The target is a serine hydrolase from Bacillota, possibly a single domain of it.

Target sequence: MIIDRIKDRTGNYTGKLGIYYIDLNTDMGCFVGNQDVFPASGMVMLMTLIEAFRQIYDGKLSKNSIYKLKKSQVSTGEITYGAIDSLHDGISLTVEDLYRLSISVSDNSAFNILLTKLGITSVNATFAQMGYKNMRINRHLFDEKKIRQGIDNYISVEEVGTIFQRLYKGQIISADSSADMLECLTHHQRTNVIPYNFSEDMKIAHISGYDEGLILDAGIVCCENPFVISMAAHDGDTRKAEGLMRDVTLICYQNSMRL

Starting nanobody, numbered sequentially along the chain: QVQLVESGGGLVQAGGSLRLSCAASGFTGIILQMAWFRRAPGKEREFVAAIEEIGGSTYYADSVKGRFTISRDHAKNTVSLQMNSLRPEDTAVYYCAASRRWSRKSRLEDKYKYWGQGTRVTVSA

The predicted pose of the binder on its target:
Amino acid sequence: MIIDRIKDRTGNYTGKLGIYYIDLNTDMGCFVGNQDVFPASGMVMLMTLIEAFRQIYDGKLSKNSIYKLKKSQVSTGEITYGAIDSLHDGISLTVEDLYRLSISVSDNSAFNILLTKLGITSVNATFAQMGYKNMRINRHLFDEKKIRQGIDNYISVEEVGTIFQRLYKGQIISADSSADMLECLTHHQRTNVIPYNFSEDMKIAHISGYDEGLILDAGIVCCENPFVISMAAHDGDTRKAEGLMRDVTLICYQNSMRL
Amino acid sequence: QVQLVESGGGLVQAGGSLRLSCAASGFTGIILQMAWFRRAPGKEREFVAAIEEIGGSTYYADSVKGRFTISRDHAKNTVSLQMNSLRPEDTAVYYCAASRRWSRKSRLEDKYKYWGQGTRVTVSA
Repeated sequence: MIIDRIKDRTGNYTGKLGIYYIDLNTDMGCFVGNQDVFPASGMVMLMTLIEAFRQIYDGKLSKNSIYKLKKSQVSTGEITYGAIDSLHDGISLTVEDLYRLSISVSDNSAFNILLTKLGITSVNATFAQMGYKNMRINRHLFDEKKIRQGIDNYISVEEVGTIFQRLYKGQIISADSSADMLECLTHHQRTNVIPYNFSEDMKIAHISGYDEGLILDAGIVCCENPFVISMAAHDGDTRKAEGLMRDVTLICYQNSMRL
Repeated sequence: QVQLVESGGGLVQAGGSLRLSCAASGFTGIILQMAWFRRAPGKEREFVAAIEEIGGSTYYADSVKGRFTISRDHAKNTVSLQMNSLRPEDTAVYYCAASRRWSRKSRLEDKYKYWGQGTRVTVSA
């Protein structure tokens, strides 16, 4: 059974681990691990992607709306993940540029700008209405006051997995919106976990997160028998976590392809 | 399993137009790659056109480029082939093909697992 293969591979990991697998032909899924809810890190950008598409679909936001970059208002004074912090002040960026950069290169400034436009309350209301109880945005990135108070953003490994399942089925907002969001997610440039053992012509729609002691990756491997894999590891050796997550991805691939 | 049903074939005069349609059923998600192939009498099956489910990129055989247009309806899981300026050499059985695998080698028929029964197009001189 696939669960036993995953448990055998992961049994020596001493940290917090969550793995959710869905066979997209059968819609049968399984969870392996000792924890479901994790700090979101960059995986939070999936939430702002979906909310951006919801507000665009509802006519409350245009993907062509312009933000003129004011670096004094978005930067913490240090270049972080992404491209925006190295651009010239006053450059015009569309809403589409912002959600594409947040997904493709994990652009932290693009995320914060977008979150301000969307509103934290609106994002959380959307996810609650979709039936998700554990995914939440509670702060902007780099909000030092809230960080000192222990406030963080959270994802659920299982909830993220079902979001990718619904994206695959065309059920997030609309079939066209779901297809466009999947297209954005195929441009996520971090390849060290889910994509690592596949050739470059394997299409993978995914989003990852990374922080000290924390690694997350979740998405769809678009092989002939496609599957969802959603994974997070925290409070253990990150290099060991990357290795086991790569191996679990292959175990899931072999199971879905009946190899 | 995925089932593909073609429609819209028939007899048409040279210079005329036809619209083929392919409906996909028997699956729970978005088909990522769909294509049209054709087989003329006495010939091997050949690539005509393909469209990617995500991103909407289209690909055409040189013999039909500028005359044929492939399009997709995600909500209905259908693909269509608008065939304009038809020529007698376009006479063939046209097949709809699909794969859940997303591959940039969309012209190769061995990349497609699911096939329709075909619809006949006859272009008279």

Every structure and every verdict on binding here comes from computation, not from experiment.

Problem: What follows from swapping L to M at position 32, in the nanobody's CDR1 loop?

Solution: The variant is predicted to bind more weakly, so the starting design remains the parent, the best design so far. L32 has no stable contact with the target, and with M32 the model cannot place the binder reliably. The contacts do not explain the loss.

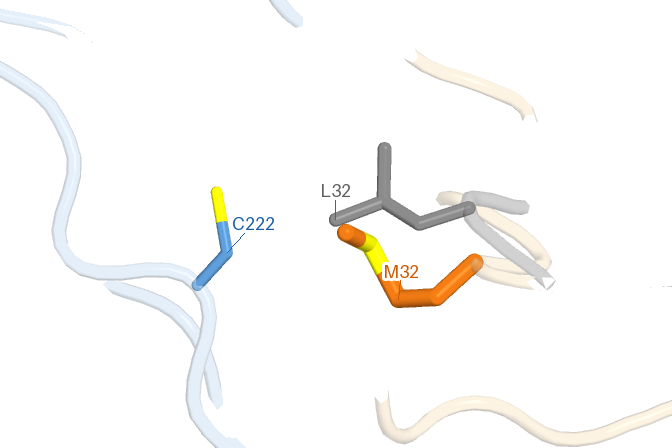
L to M at binder position 32 near target C222, with the old side chain gray, the new one orange and the target blue. Dashes in these pictures mark polar contacts in a single prediction; the text counts only contacts that most of the models share.

Problem: How does R to W at position 101, in CDR3, affect binding?

Solution: This swap is predicted to impair binding and is dropped. R101 forms a salt bridge with target D201, rests against C223 and E224, and makes a backbone hydrogen bond to E224. With W101, no dependable complex emerges. Tryptophan brings a rigid, uncharged ring, which may suit this acidic loop poorly.

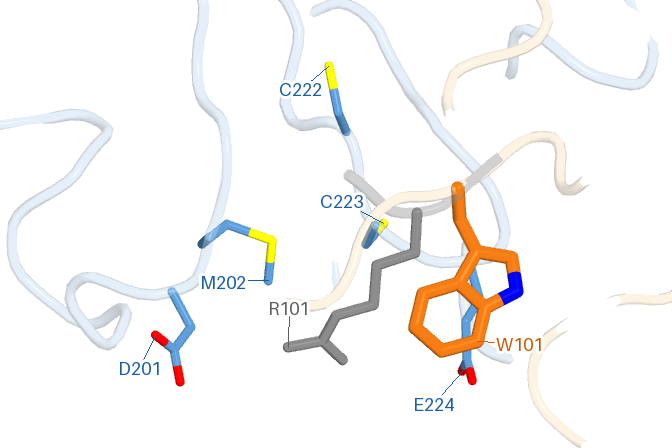
R to W at position 101, with target D201, M202, C222, C223 and E224.

Problem: What about Q to H at position 33, in CDR1, together with I to L at position 54, in CDR2?

Solution: The pair is predicted to improve binding, and this variant becomes the parent. Neither residue at 33 touches the target consistently. I54 lies against target L182 and E183, while L54 also reaches A179, perhaps because leucine branches farther from the backbone and fits the helix better. Elsewhere, binder E53 gains a salt bridge to target K203. CDR3 gives up hydrogen bonds from S99 to target E224 and from the W102 backbone to target C222, along with R101's contact with target C223. This variant cannot divide the credit between its swaps.

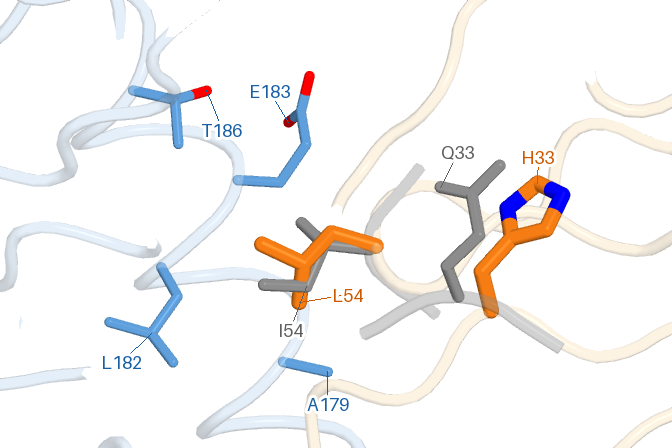
Q to H at position 33 and I to L at position 54, with target A179, L182, E183 and T186.

Problem: In CDR3, what comes of W to F at position 102 plus K to D at position 113?

Solution: The variant is less likely to bind, by the model, and the parent stays. Binder W102 leans on target K203, and binder K113 grazes target E224; after the swaps, the binding mode is uncertain. A smaller ring may cover less surface, and aspartate may repel E224, but neither effect is isolated.

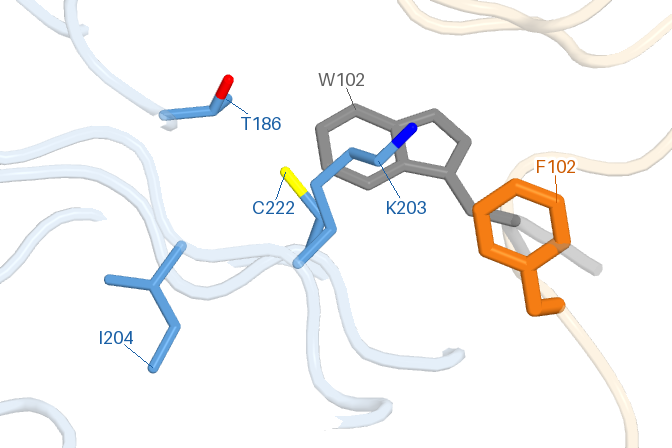
W to F at position 102, with target T186, K203, I204 and C222.

Problem: How does S to P at position 106, also in CDR3, fare?

Solution: It is computed to be unfavorable and is not kept. S106 makes no lasting target contact, and the proline variant has no reliable placement. Contacts offer no explanation, though proline restricts the backbone and could reshape the loop.

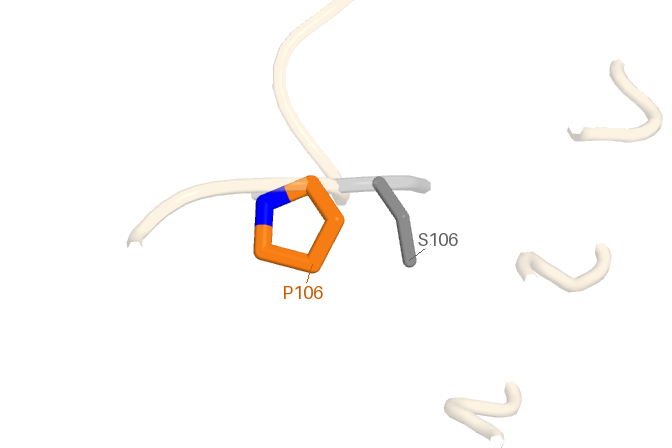
S to P at position 106, with no target residue near enough to draw.

Problem: What happens when CDR1 takes I to F at position 31 and L to M at position 32?

Solution: The variant is predicted to bind more tightly and becomes the parent. I31 sits against target Y168 and L182, whereas F31 has no regular partner. Position 32 goes the other way, from no stable contact to methionine nestling against target K203 and C222. Binder I30 now rests on target Y168, losing its backbone hydrogen bond to that residue and its contacts with G170 and S178. Binder R104 gains a salt bridge to target E200.

M32 alone is predicted to be harmful in the starting design, so its value seems to depend on context: F31, the swaps at 33 and 54, or both.

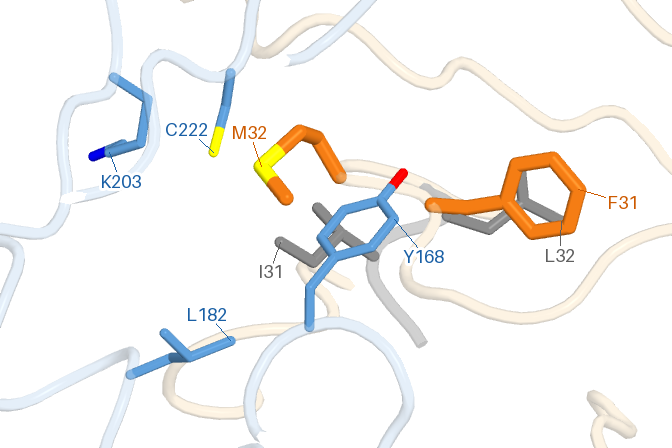
I to F at position 31 and L to M at position 32, with target Y168, L182, K203 and C222.

Problem: What is the effect of R to K at position 101 with R to N at position 104, both in CDR3?

Solution: Predicted binding is much weaker, so the parent stands. R101 lies against target E224, and K101 keeps that contact and adds C223. R104, however, forms salt bridges with target E200 and D201, while the short, neutral N104 only brushes D201. Losing those charge pairs is the likelier cause, although the swaps are not tested separately.

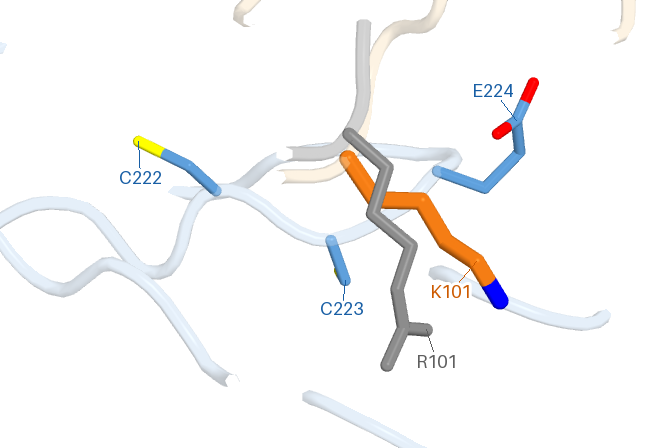
R to K at position 101, with target C222, C223 and E224.

Problem: What does L to V at position 54, in CDR2, do?

Solution: The swap is predicted to be very harmful, and leucine stays. L54 spans target A179, L182 and E183, but with valine the model finds no convincing arrangement. Valine is also hydrophobic, yet it is shorter and branches next to the backbone, so it may not reach across this helical patch.

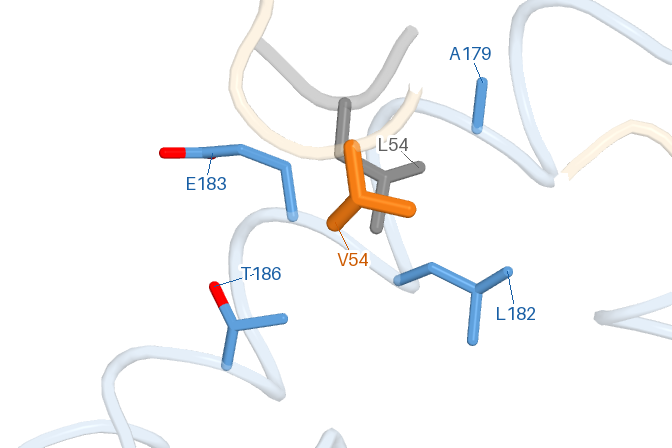
L to V at position 54, with target A179, L182, E183 and T186.

Problem: How does the design respond to R to Y at position 101 and W to Y at position 102, in CDR3?

Solution: By the model, it is far less likely to bind, and both swaps are discarded. In the parent, R101 meets target E224, and W102 covers target D201 and K203. The tyrosines cannot be placed with confidence. Lost positive charge near acidic residues, a smaller ring at 102, or both could be responsible.

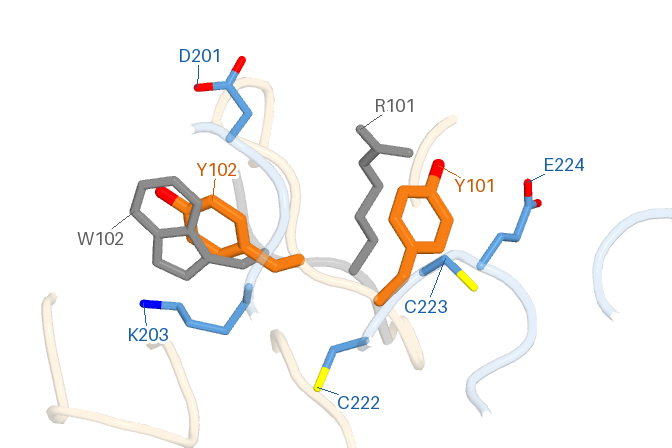
R to Y at position 101 and W to Y at position 102, with target D201, K203, C222, C223 and E224.

Problem: What results from I to Y at position 30, in CDR1, alongside L to Q at position 54, in CDR2?

Solution: The combination is computed to be strongly unfavorable, leaving the parent unchanged. I30 contacts target Y168 and L54 contacts target A179, L182 and E183, while the variant yields no trustworthy interface. Tyrosine may crowd the first site and polar glutamine may weaken packing at the second, but their shares are unknown.

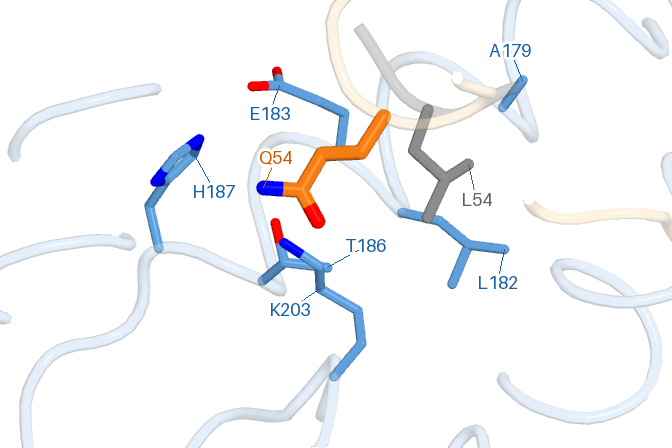
L to Q at position 54, with the variant laid onto the parent's pose beside target A179, L182, E183, T186, H187 and K203.

Problem: Suppose CDR1 receives G to V at position 29 and I to V at position 30. What changes?

Solution: The swaps are predicted to impair binding greatly and are set aside. G29 skims target Y168 and K169, and I30 presses on that same tyrosine. With two valines, the binder's position is unresolved. The loop may need glycine's flexibility, or the extra carbon of isoleucine may matter for packing.

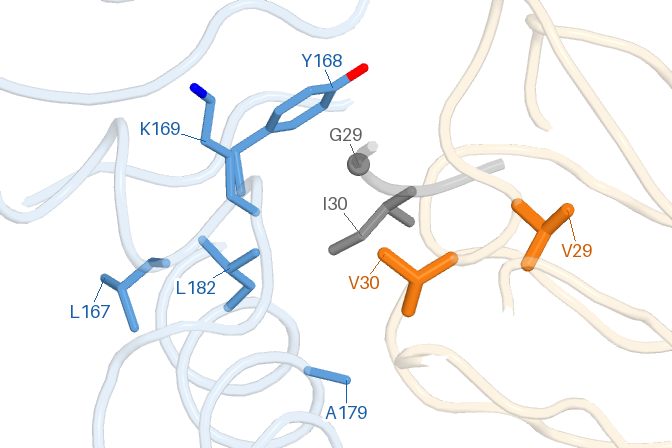
G to V at position 29 and I to V at position 30, with target L167, Y168, K169, A179 and L182.

Problem: What about G to N at position 55, in CDR2, combined with R to Y at position 101, in CDR3?

Solution: This variant is predicted to bind far more weakly, and the parent is retained. G55 lightly touches target E183 and R101 rests on target E224; the new residues have no dependable modelled contacts. Both variants carrying Y101 fare badly, which casts suspicion on it, but each includes a second swap.

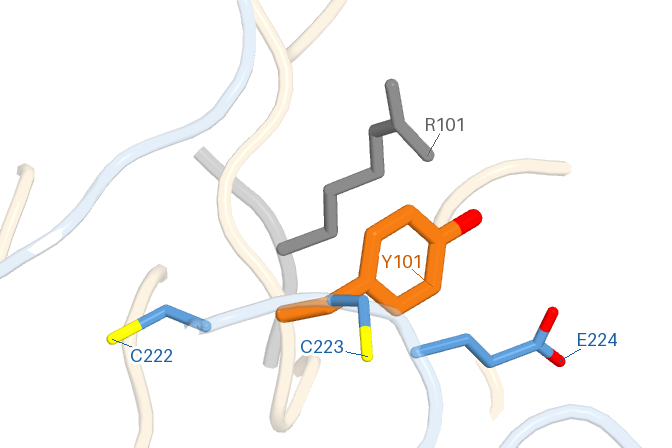
R to Y at position 101, with target C222, C223 and E224.

Problem: How does W to N at position 102, in CDR3, fare on its own?

Solution: It is predicted to be highly harmful, so tryptophan remains. W102 lies over target D201 and K203, whereas the asparagine variant settles into no clear pose. The broad ring probably supplies packing, for instance along lysine's hydrocarbon stem, that a small amide cannot. That reading also fits the paired swaps to phenylalanine and tyrosine.

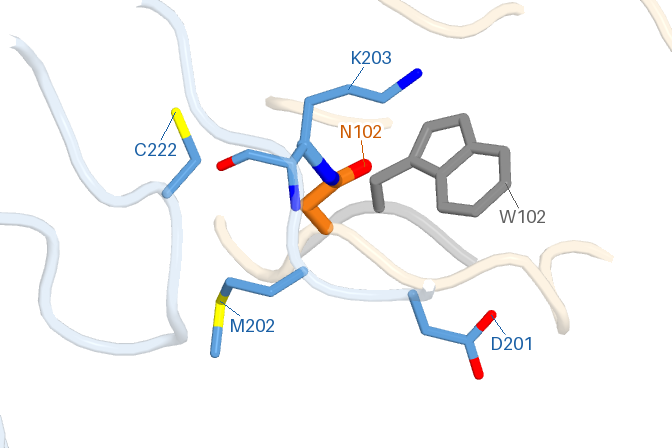
W to N at position 102, with target D201, M202, K203 and C222.

Problem: What follows from L to I at position 54, restoring the original CDR2 residue?

Solution: Binding is predicted to be much weaker, and L54 is kept. Its contacts with target A179, L182 and E183 give way to an uncertain complex. Leucine and isoleucine are isomers, so shape appears to matter more than size here. This single swap supports leucine's value in the current parent, though it says nothing about H33.

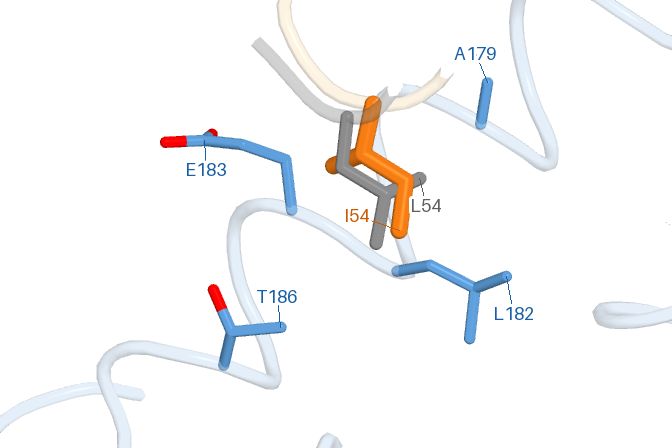
L to I at position 54, with target A179, L182, E183 and T186.

Problem: What does E to M at position 53, in CDR2, do?

Solution: The swap is predicted to be helpful and is carried forward. In this parent, E53 no longer holds its earlier salt bridge to target K203, and M53 has no stable target contact either. Over in CDR1, T28 gains a hydrogen bond to target K169. Removing an unpaired charge may help indirectly, but the contacts at 53 do not explain the gain.

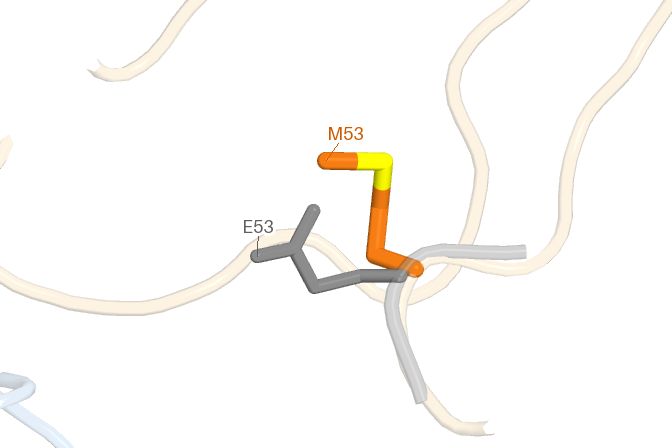
E to M at position 53, with no target residue near enough to draw.

This variant is the best overall, carrying F31, M32, H33, M53 and L54. It is predicted to bind far more tightly than the starting design, with a confidently modelled interface.

Final sequence: QVQLVESGGGLVQAGGSLRLSCAASGFTGIFMHMAWFRRAPGKEREFVAAIEMLGGSTYYADSVKGRFTISRDHAKNTVSLQMNSLRPEDTAVYYCAASRRWSRKSRLEDKYKYWGQGTRVTVSA

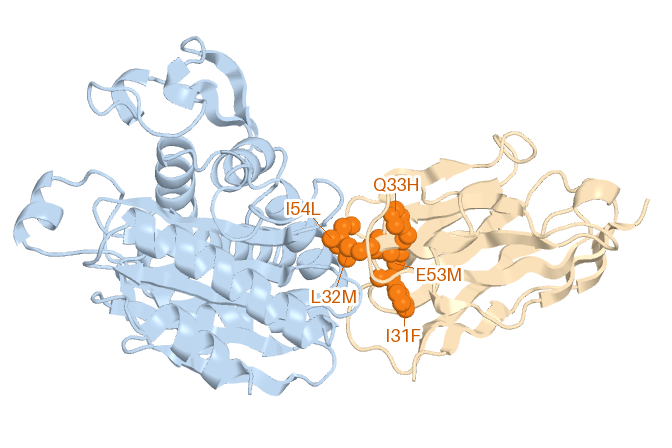
The whole final complex, with the target pale blue, the binder pale orange and side chains that differ from the start as orange spheres.

On the target's helices, the predictions favor closely fitted packing. The clearest preference is for leucine at binder position 54, against target A179, L182 and E183. Binder I30 rests on target Y168, T28 hydrogen-bonds to target K169, and framework H74, never varied, lies against target A175, D176 and A179.

On the target's loops, they favor a broad ring with positive charges around it. Binder W102 covers target D201 and K203, while M32, favorable only in company with other swaps, meets target K203 and C222. Binder R104 and K113 form salt bridges with target D201 and E224, respectively. R101 contacts target C223, and the untested R100 hydrogen-bonds to target N25 and Y168. At binder position 53, methionine is preferred to glutamate despite making no stable contact.

The predictions disfavor valine or isoleucine at 54, smaller side chains at 102, aromatic rings at 101 and proline at 106. On the weaker evidence of paired swaps, they also disfavor replacing G29 or I30 and removing the positive charges at 104 and 113.